Scientist: The target is a pyridoxamine 5'-phosphate oxidase family protein from the TACK group.

Target sequence: MASLPPHVEDVFERSLVALFTTVNSRNEPVTHPMLPLYERGSGRIYFTSSVLFSRKLEHIKRNPKVSVLFSEREFTRCESGDAVLVKGTARVDDSDPSNGWMRFLLLWRRKEPYIDAYLKQRFAFPLFWERAVIEVRPDVVYVWRGGDIDAEPEVYDLRR

Starting minibinder: GKPLQPDPNDPDDILELVEMFDEVFGEKQHKHLVKYLKEQGLLDFAKEVVKEKGKDYLLKIFQ

The predicted pose of the binder on its target:
């Protein structure tokens, strides 16, 4: 099975914000900035999202085609400055909203160690604890080295 | 350097997770950790790690 080069996986692993786009019932794109959680072993990009206030979960259940854009140097935290677009297939796991996302919690904290105050305040309310897991399988990945969007991107087709 | 991705079978990573719950979350959230560790078959391992590392004050989380 083809794998992505280390410089691409570094973007997925180090980025604090990615632009996650889903398609609604009217076939309109809807984009949210979200924290990506990359699992290097599986090659999957994960997000967690509140089950109560997240229209994106409904969008994905209807249409699993999504995109994930890593474009802002400050947020990708990679010296290369690469911009990366993922076209992927998503699925929602909301079968255990109290605990199903727990396996990502330490990864989340390791990425943003200064987020403790936010977690302490927000997650004191049980309503915010209940989260679905969004899993994105990358299908095609476009890479603009150094963030040079005027150049032809590298293209990695992972559907094979 | 320590990998960014946690390994639940690594005693240091399990200890870090337990310490996180002590530092960041309150008692209501501690029961979620206990339930999660039970579901993963890691509760006894986590208790043993806490004791072996001399962090017995963290055992309160598992009550």
């Amino acid at each position: 099975m083809a794998s992505l080069p280390p410089h691409v996986e570094d973007v997925f692993e180090r980025s604090l914000v990615a632009l996650f786009t889903t398609v609604n019932s009217r076939n309109e794109p809807v984009t949210h900035p979200m924290l990506p959680l990359y699992e290097r072993g599986s090659g999957r990009i994960y997000f967690t999202s509140s089950v109560l206030f997240s229209r994106k979960l409904e969008h994905i259940k209807r249409n699993p085609k999504v995109s994930v854009l890593f474009s802002e140097r400050e947020f990708t935290r990679c010296e290369s400055g690469d911009a990366v677009l993922v076209k992927g297939t998503a699925r929602v796991d909301d079968s255990d909203p109290s605990n199903g996302w727990m396996r990502f919690l330490l990864l989340w904290r390791r990425k943003e160690p200064y987020i403790d105050a936010y977690l302490k305040q927000r997650f004191a309310f049980p309503l915010f604890w209940e989260r679905a897991v969004i899993e994105v399988r990358p299908d095609v990945v476009y890479v603009w080295r150094g963030g040079d969007i005027d150049a032809e991107p590298e293209v990695y087709d992972l559907r094979r | 350097g320590k990998p960014l991705q946690p390994d639940p079978n690594d005693p240091d990573d399990i200890l870090e997770l337990v310490e996180m719950f002590d530092e960041v979350f309150g008692e209501k959230q501690h029961k979620h950790l206990v339930k999660y560790l039970k579901e993963q078959g890691l509760l006894d391992f986590a208790k043993e790690v806490v004791k072996e590392k001399g962090k017995d004050y963290l055992l309160k989380i598992f009550q």

Colleague: Every structure and every shift in binding we discuss is computed, not measured.

Scientist: What does V24N do in the binder's loop between helices 1 and 2?

Colleague: It is predicted to be deleterious. Valine rests against the target's Asp116 and Leu119, whereas asparagine keeps Asp116 but trades Leu119 for Lys120. The binder's Gln29 also loses a backbone hydrogen bond to the target. A polar amide is probably a poorer partner for leucine.

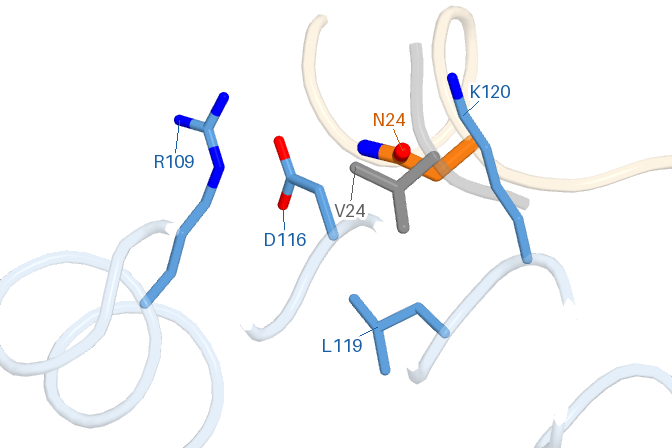
V24N near the target's Asp116, Leu119 and Lys120, with the old side chain gray, the new one orange and target residues blue. Each close-up shows one of several predicted models, with close polar atoms joined by dashes; the text goes by what most predictions agree on, which may be fewer bonds.

Scientist: And L4A, in the N-terminal loop?

Colleague: That is a large predicted loss. Leucine nestles among the target's Glu13, Leu107, Arg110 and Lys111, with a backbone hydrogen bond to Arg110. Alanine only grazes Arg110, so a methyl group seems too small to anchor the loop.

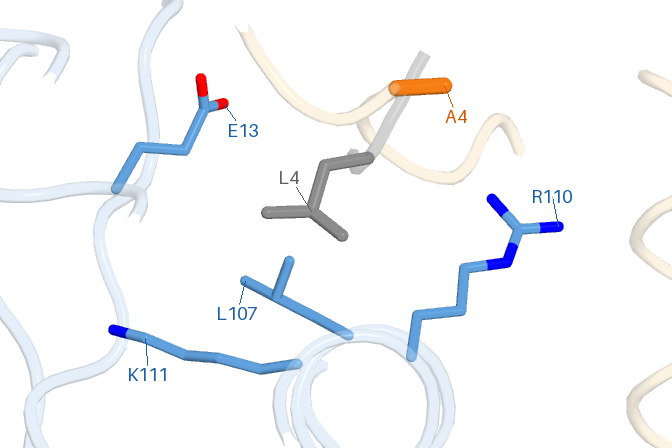
L4A with the target's Glu13, Leu107, Arg110 and Lys111.

Scientist: What about a larger hydrophobic residue, V24F?

Colleague: It is predicted to be strongly deleterious. The ring keeps valine's partners and adds the target's Arg109 and Lys120, but the binder's Leu4 and Leu17 both lose contacts. The extra bulk may shift the binder at the expense of packing elsewhere.

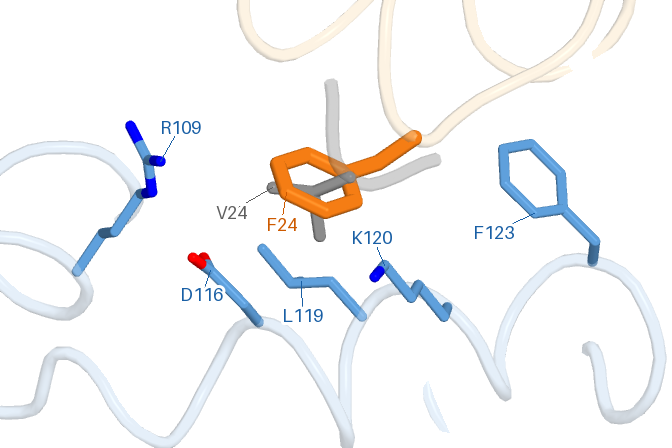
V24F with the target's Arg109, Asp116, Leu119 and Lys120.

Scientist: How does F25H fare, next door?

Colleague: It is predicted to be beneficial, and it enters the template, our best design so far. Phenylalanine touches the target's Leu105, Leu119, Phe123 and Trp129, while histidine has no lasting partner. However, the binder's Met20 now reaches Leu106 and Leu119, and its Glu23 switches salt bridges from Arg109 to Lys120, leaving the like-charged Asp116. The gain may come from this resettling.

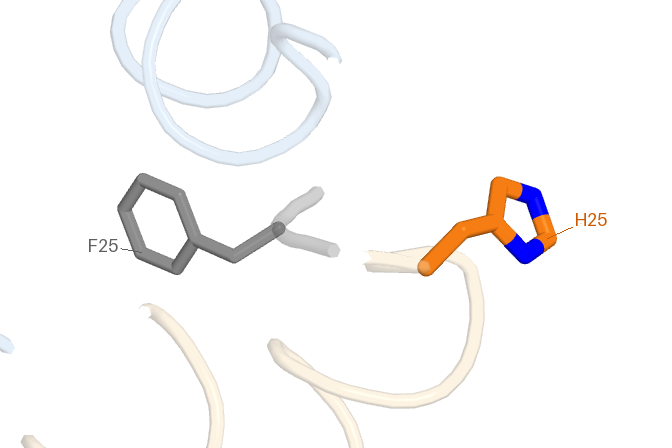
F25H with the old binder laid onto the new pose and no target residue close enough to draw.

Scientist: With His25 in place, what about Y36W in helix 2?

Colleague: A predicted loss. Both rings lie against the target's Met102 and Arg103, so the larger one finds no new partner. The contacts do not explain the decline.

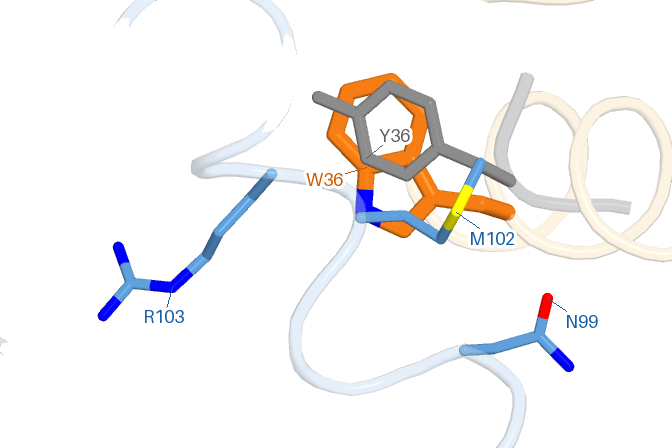
Y36W beside the target's Met102 and Arg103.

Scientist: And Q5L, back in the N-terminal loop?

Colleague: The predicted loss is large, and the binder can no longer be placed reliably. Glutamine only brushes a mostly polar patch, including the target's Glu13, Glu39, Arg40 and Arg110. Leucine may suit those surroundings poorly, though such light contacts hardly explain the size of the effect.

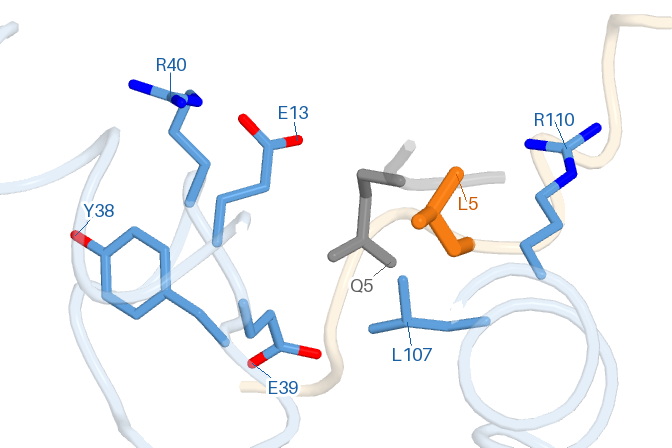
Q5L laid onto the earlier pose, near the target's Glu13, Tyr38, Glu39 and Arg40.

Scientist: What happens with D13N in helix 1?

Colleague: It is predicted to be highly deleterious. Aspartate forms a salt bridge with the target's Arg110, and with asparagine no dependable binding mode emerges. The two are nearly the same shape, which suggests that the negative charge is what matters.

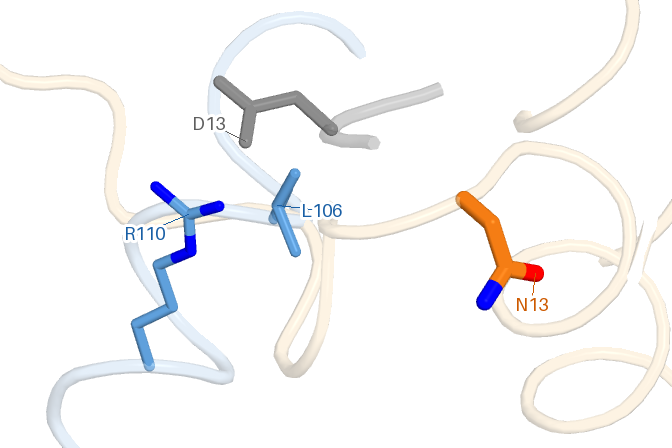
D13N laid onto the earlier pose, beside the target's Leu106 and Arg110.

Scientist: How about Q29I in helix 2?

Colleague: That gives a predicted loss. In the template, glutamine hydrogen-bonds to the backbone of the target's Gln121 and touches Ala124 and Trp129. Isoleucine meets Phe125 and Trp129, but its side chain cannot make that bond, a likely cost. The binder's His32 also loses its hydrogen bond to Ser98 and its contact with Met102.

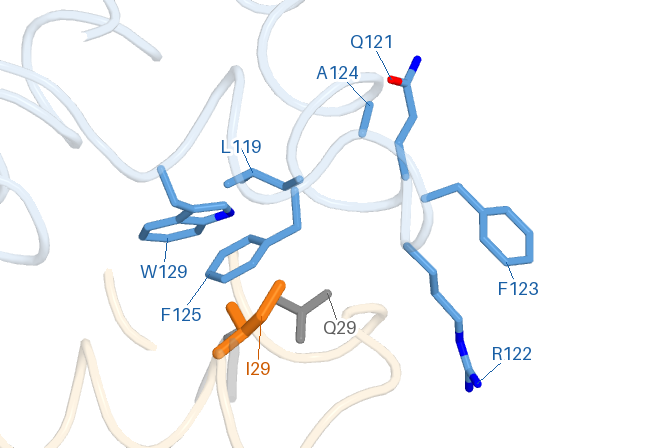
Q29I with the target's Gln121, Ala124, Phe125 and Trp129.

Scientist: And P6L in the N-terminal loop?

Colleague: A large loss is predicted. Proline sits against the target's Leu106 and Leu107, while the leucine variant has no trustworthy placement. Both are hydrophobic, so proline's compact ring and its restraint on the backbone are probably what count.

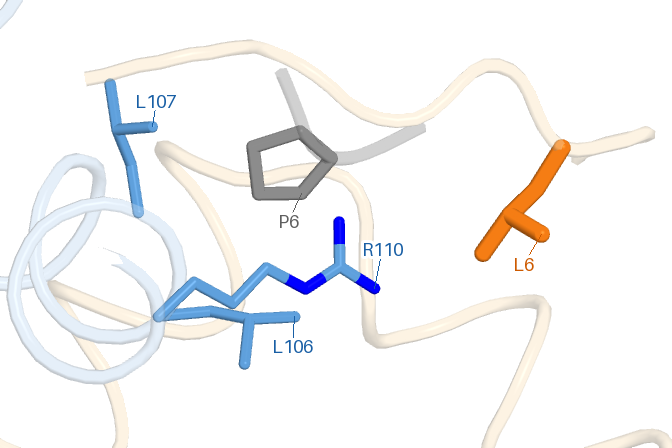
P6L laid onto the earlier pose, by the target's Leu106 and Leu107.

Scientist: What does K35R do in helix 2?

Colleague: It brings a predicted gain and joins His25 in the template. Lysine forms a salt bridge with the target's Asp96 and touches Asn99. Arginine keeps both and adds a hydrogen bond to Ser98. Its broad guanidinium group can serve several polar partners at once, which plausibly suits this target loop.

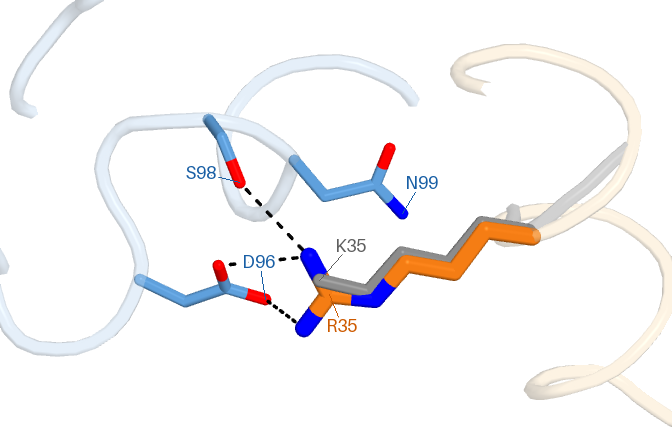
K35R with the target's Asp96, Ser98 and Asn99.

Scientist: On that template, what about L17I in helix 1?

Colleague: It is predicted to be strongly deleterious. Either isomer touches the target's Leu106. The binder's Gln5 and Asp13 gain contacts, while its Leu4 loses the target's Lys111. Branching nearer the backbone may alter how the helix sits, but the contacts leave so large a drop unexplained.

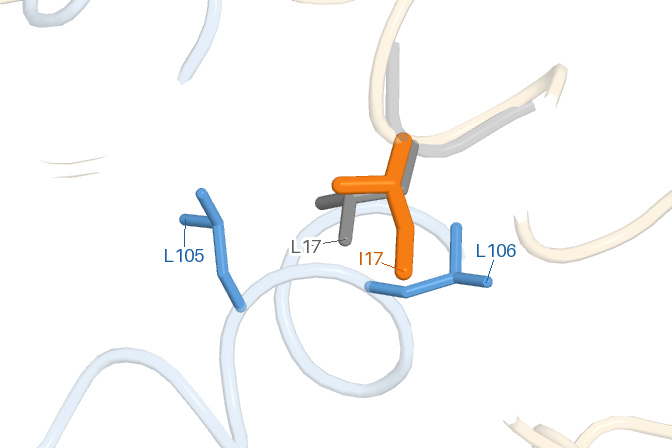
L17I beside the target's Leu105 and Leu106.

Scientist: What if position 4 carries a charge, with L4K?

Colleague: That is a large predicted loss, with no reliable pose. Lysine might pair with the target's Glu13, but it would also bring positive charge near Arg110 and Lys111, and presumably cannot replace leucine's hydrophobic fit against Leu107.

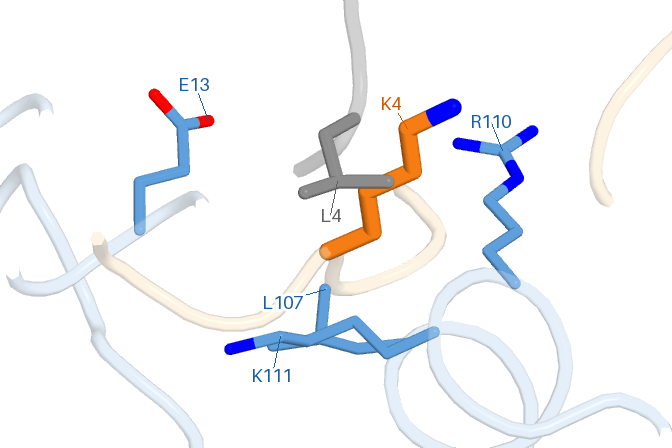
L4K laid onto the earlier pose, among the target's Glu13, Leu107, Arg110 and Lys111.

Scientist: And an aromatic ring in helix 1, D13Y?

Colleague: Here the predicted loss is large, and the binder's position becomes uncertain. Like asparagine, tyrosine cannot form the salt bridge to the target's Arg110, which strengthens the case for an acidic residue.

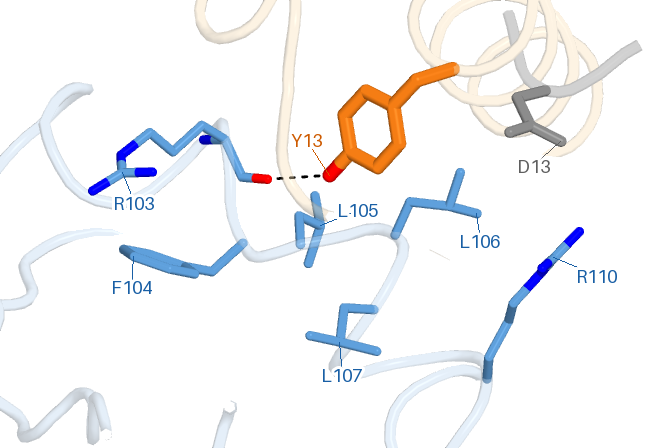
D13Y near the target's Leu106, Leu107 and Arg110.

Scientist: How does L4F compare with the template?

Colleague: It is predicted to be highly deleterious, with no convincing complex. Phenylalanine is hydrophobic, but its flat ring may not fit between the target's Leu107, Arg110 and Lys111. Together with alanine and lysine, it suggests a site that selects for leucine's size and shape as well as its chemistry.

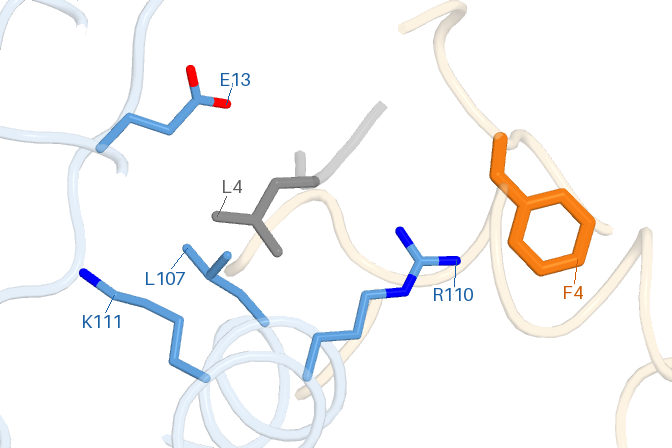
L4F laid onto the earlier pose, with the target's Glu13, Leu107, Arg110 and Lys111.

Scientist: What does Q29I do now that Arg35 is present?

Colleague: It remains a predicted loss. Isoleucine again meets the target's Phe125 and Trp129 and gives up the bond to Gln121's backbone. This time the binder's His32 keeps its contacts, so the missing bond at position 29 is the likelier shared cause.

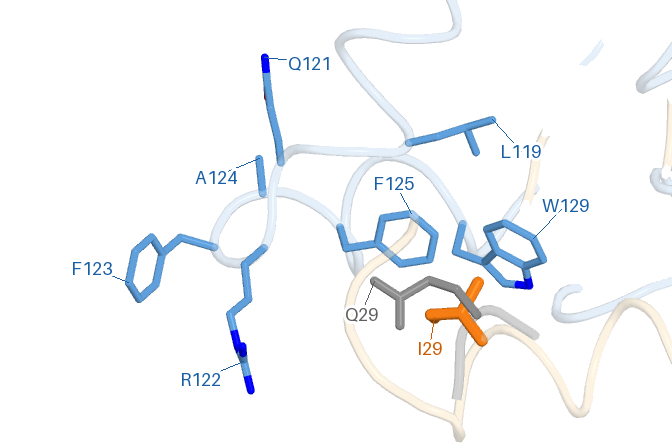
Q29I with the target's Gln121, Ala124, Phe125 and Trp129.

Scientist: And L17H in helix 1?

Colleague: A large predicted loss, leaving the binding mode unresolved. A polar ring replaces the leucine that meets the target's Leu106. Since isoleucine also fares badly, this spot appears to need both hydrophobicity and a particular shape.

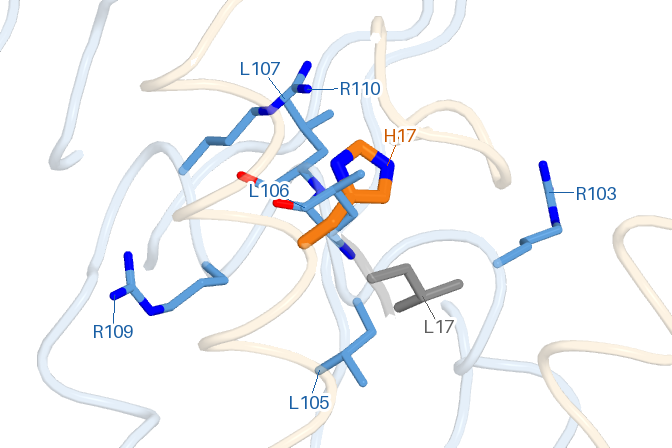
L17H laid onto the earlier pose, near the target's Leu105, Leu106 and Leu107.

Scientist: What about V24N alongside His25 and Arg35?

Colleague: It is predicted to be deleterious here too. Asparagine again exchanges the target's Leu119 for Lys120. The binder's His25 picks up both residues, but its Met20 loses Leu119. Taken with the phenylalanine variant, this points to a small nonpolar side chain at position 24.

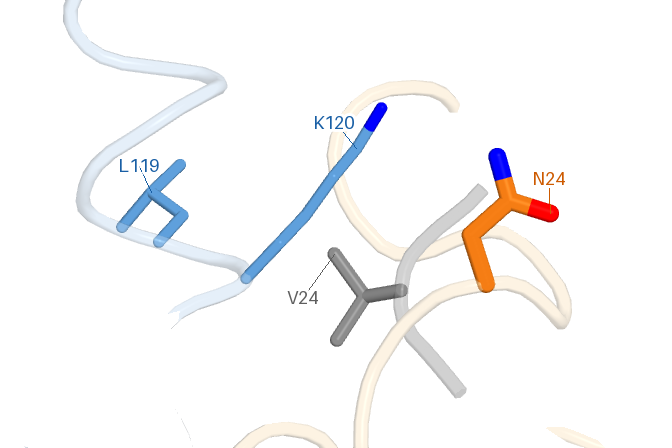
V24N beside the target's Leu119 and Lys120.

Scientist: Which design is best overall?

Colleague: The one carrying F25H/K35R. It is predicted to bind better than the starting design, and its interface is modelled with confidence.

Its sequence is: GKPLQPDPNDPDDILELVEMFDEVHGEKQHKHLVRYLKEQGLLDFAKEVVKEKGKDYLLKIFQ

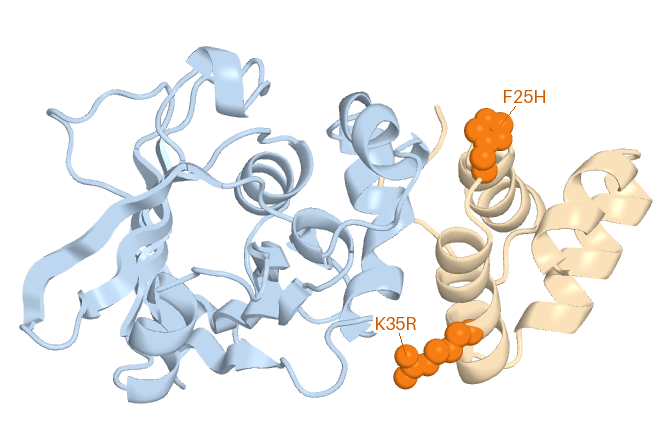
The whole final complex, with the target pale blue, the binder pale orange and the side chains that differ from the start as orange spheres.

Scientist: So what does this target want from a binder?

Colleague: The predictions favor a close fit around the target's Leu106, Leu107 and Arg110. On the binder, that means leucine at 4 and 17, proline at 6 and a negative charge at 13 to pair with Arg110, with glutamine preferred to leucine at 5. The binder's Glu16, Met20 and Phe21 add contacts along the same target helix, though their alternatives are untested.

Toward the target's Leu119, the predictions favor a small hydrophobic residue at binder position 24 and histidine over phenylalanine at 25. In helix 2, they favor glutamine at 29 to bond with the target's backbone, arginine at 35 for its Asp96 and Ser98, and tyrosine over tryptophan at 36.

They argue against removing the charge at 13, reshaping the side chains at 4, 6 or 17, adding bulk or polarity at 24, and trading the hydrogen bond at 29 for hydrophobic contact.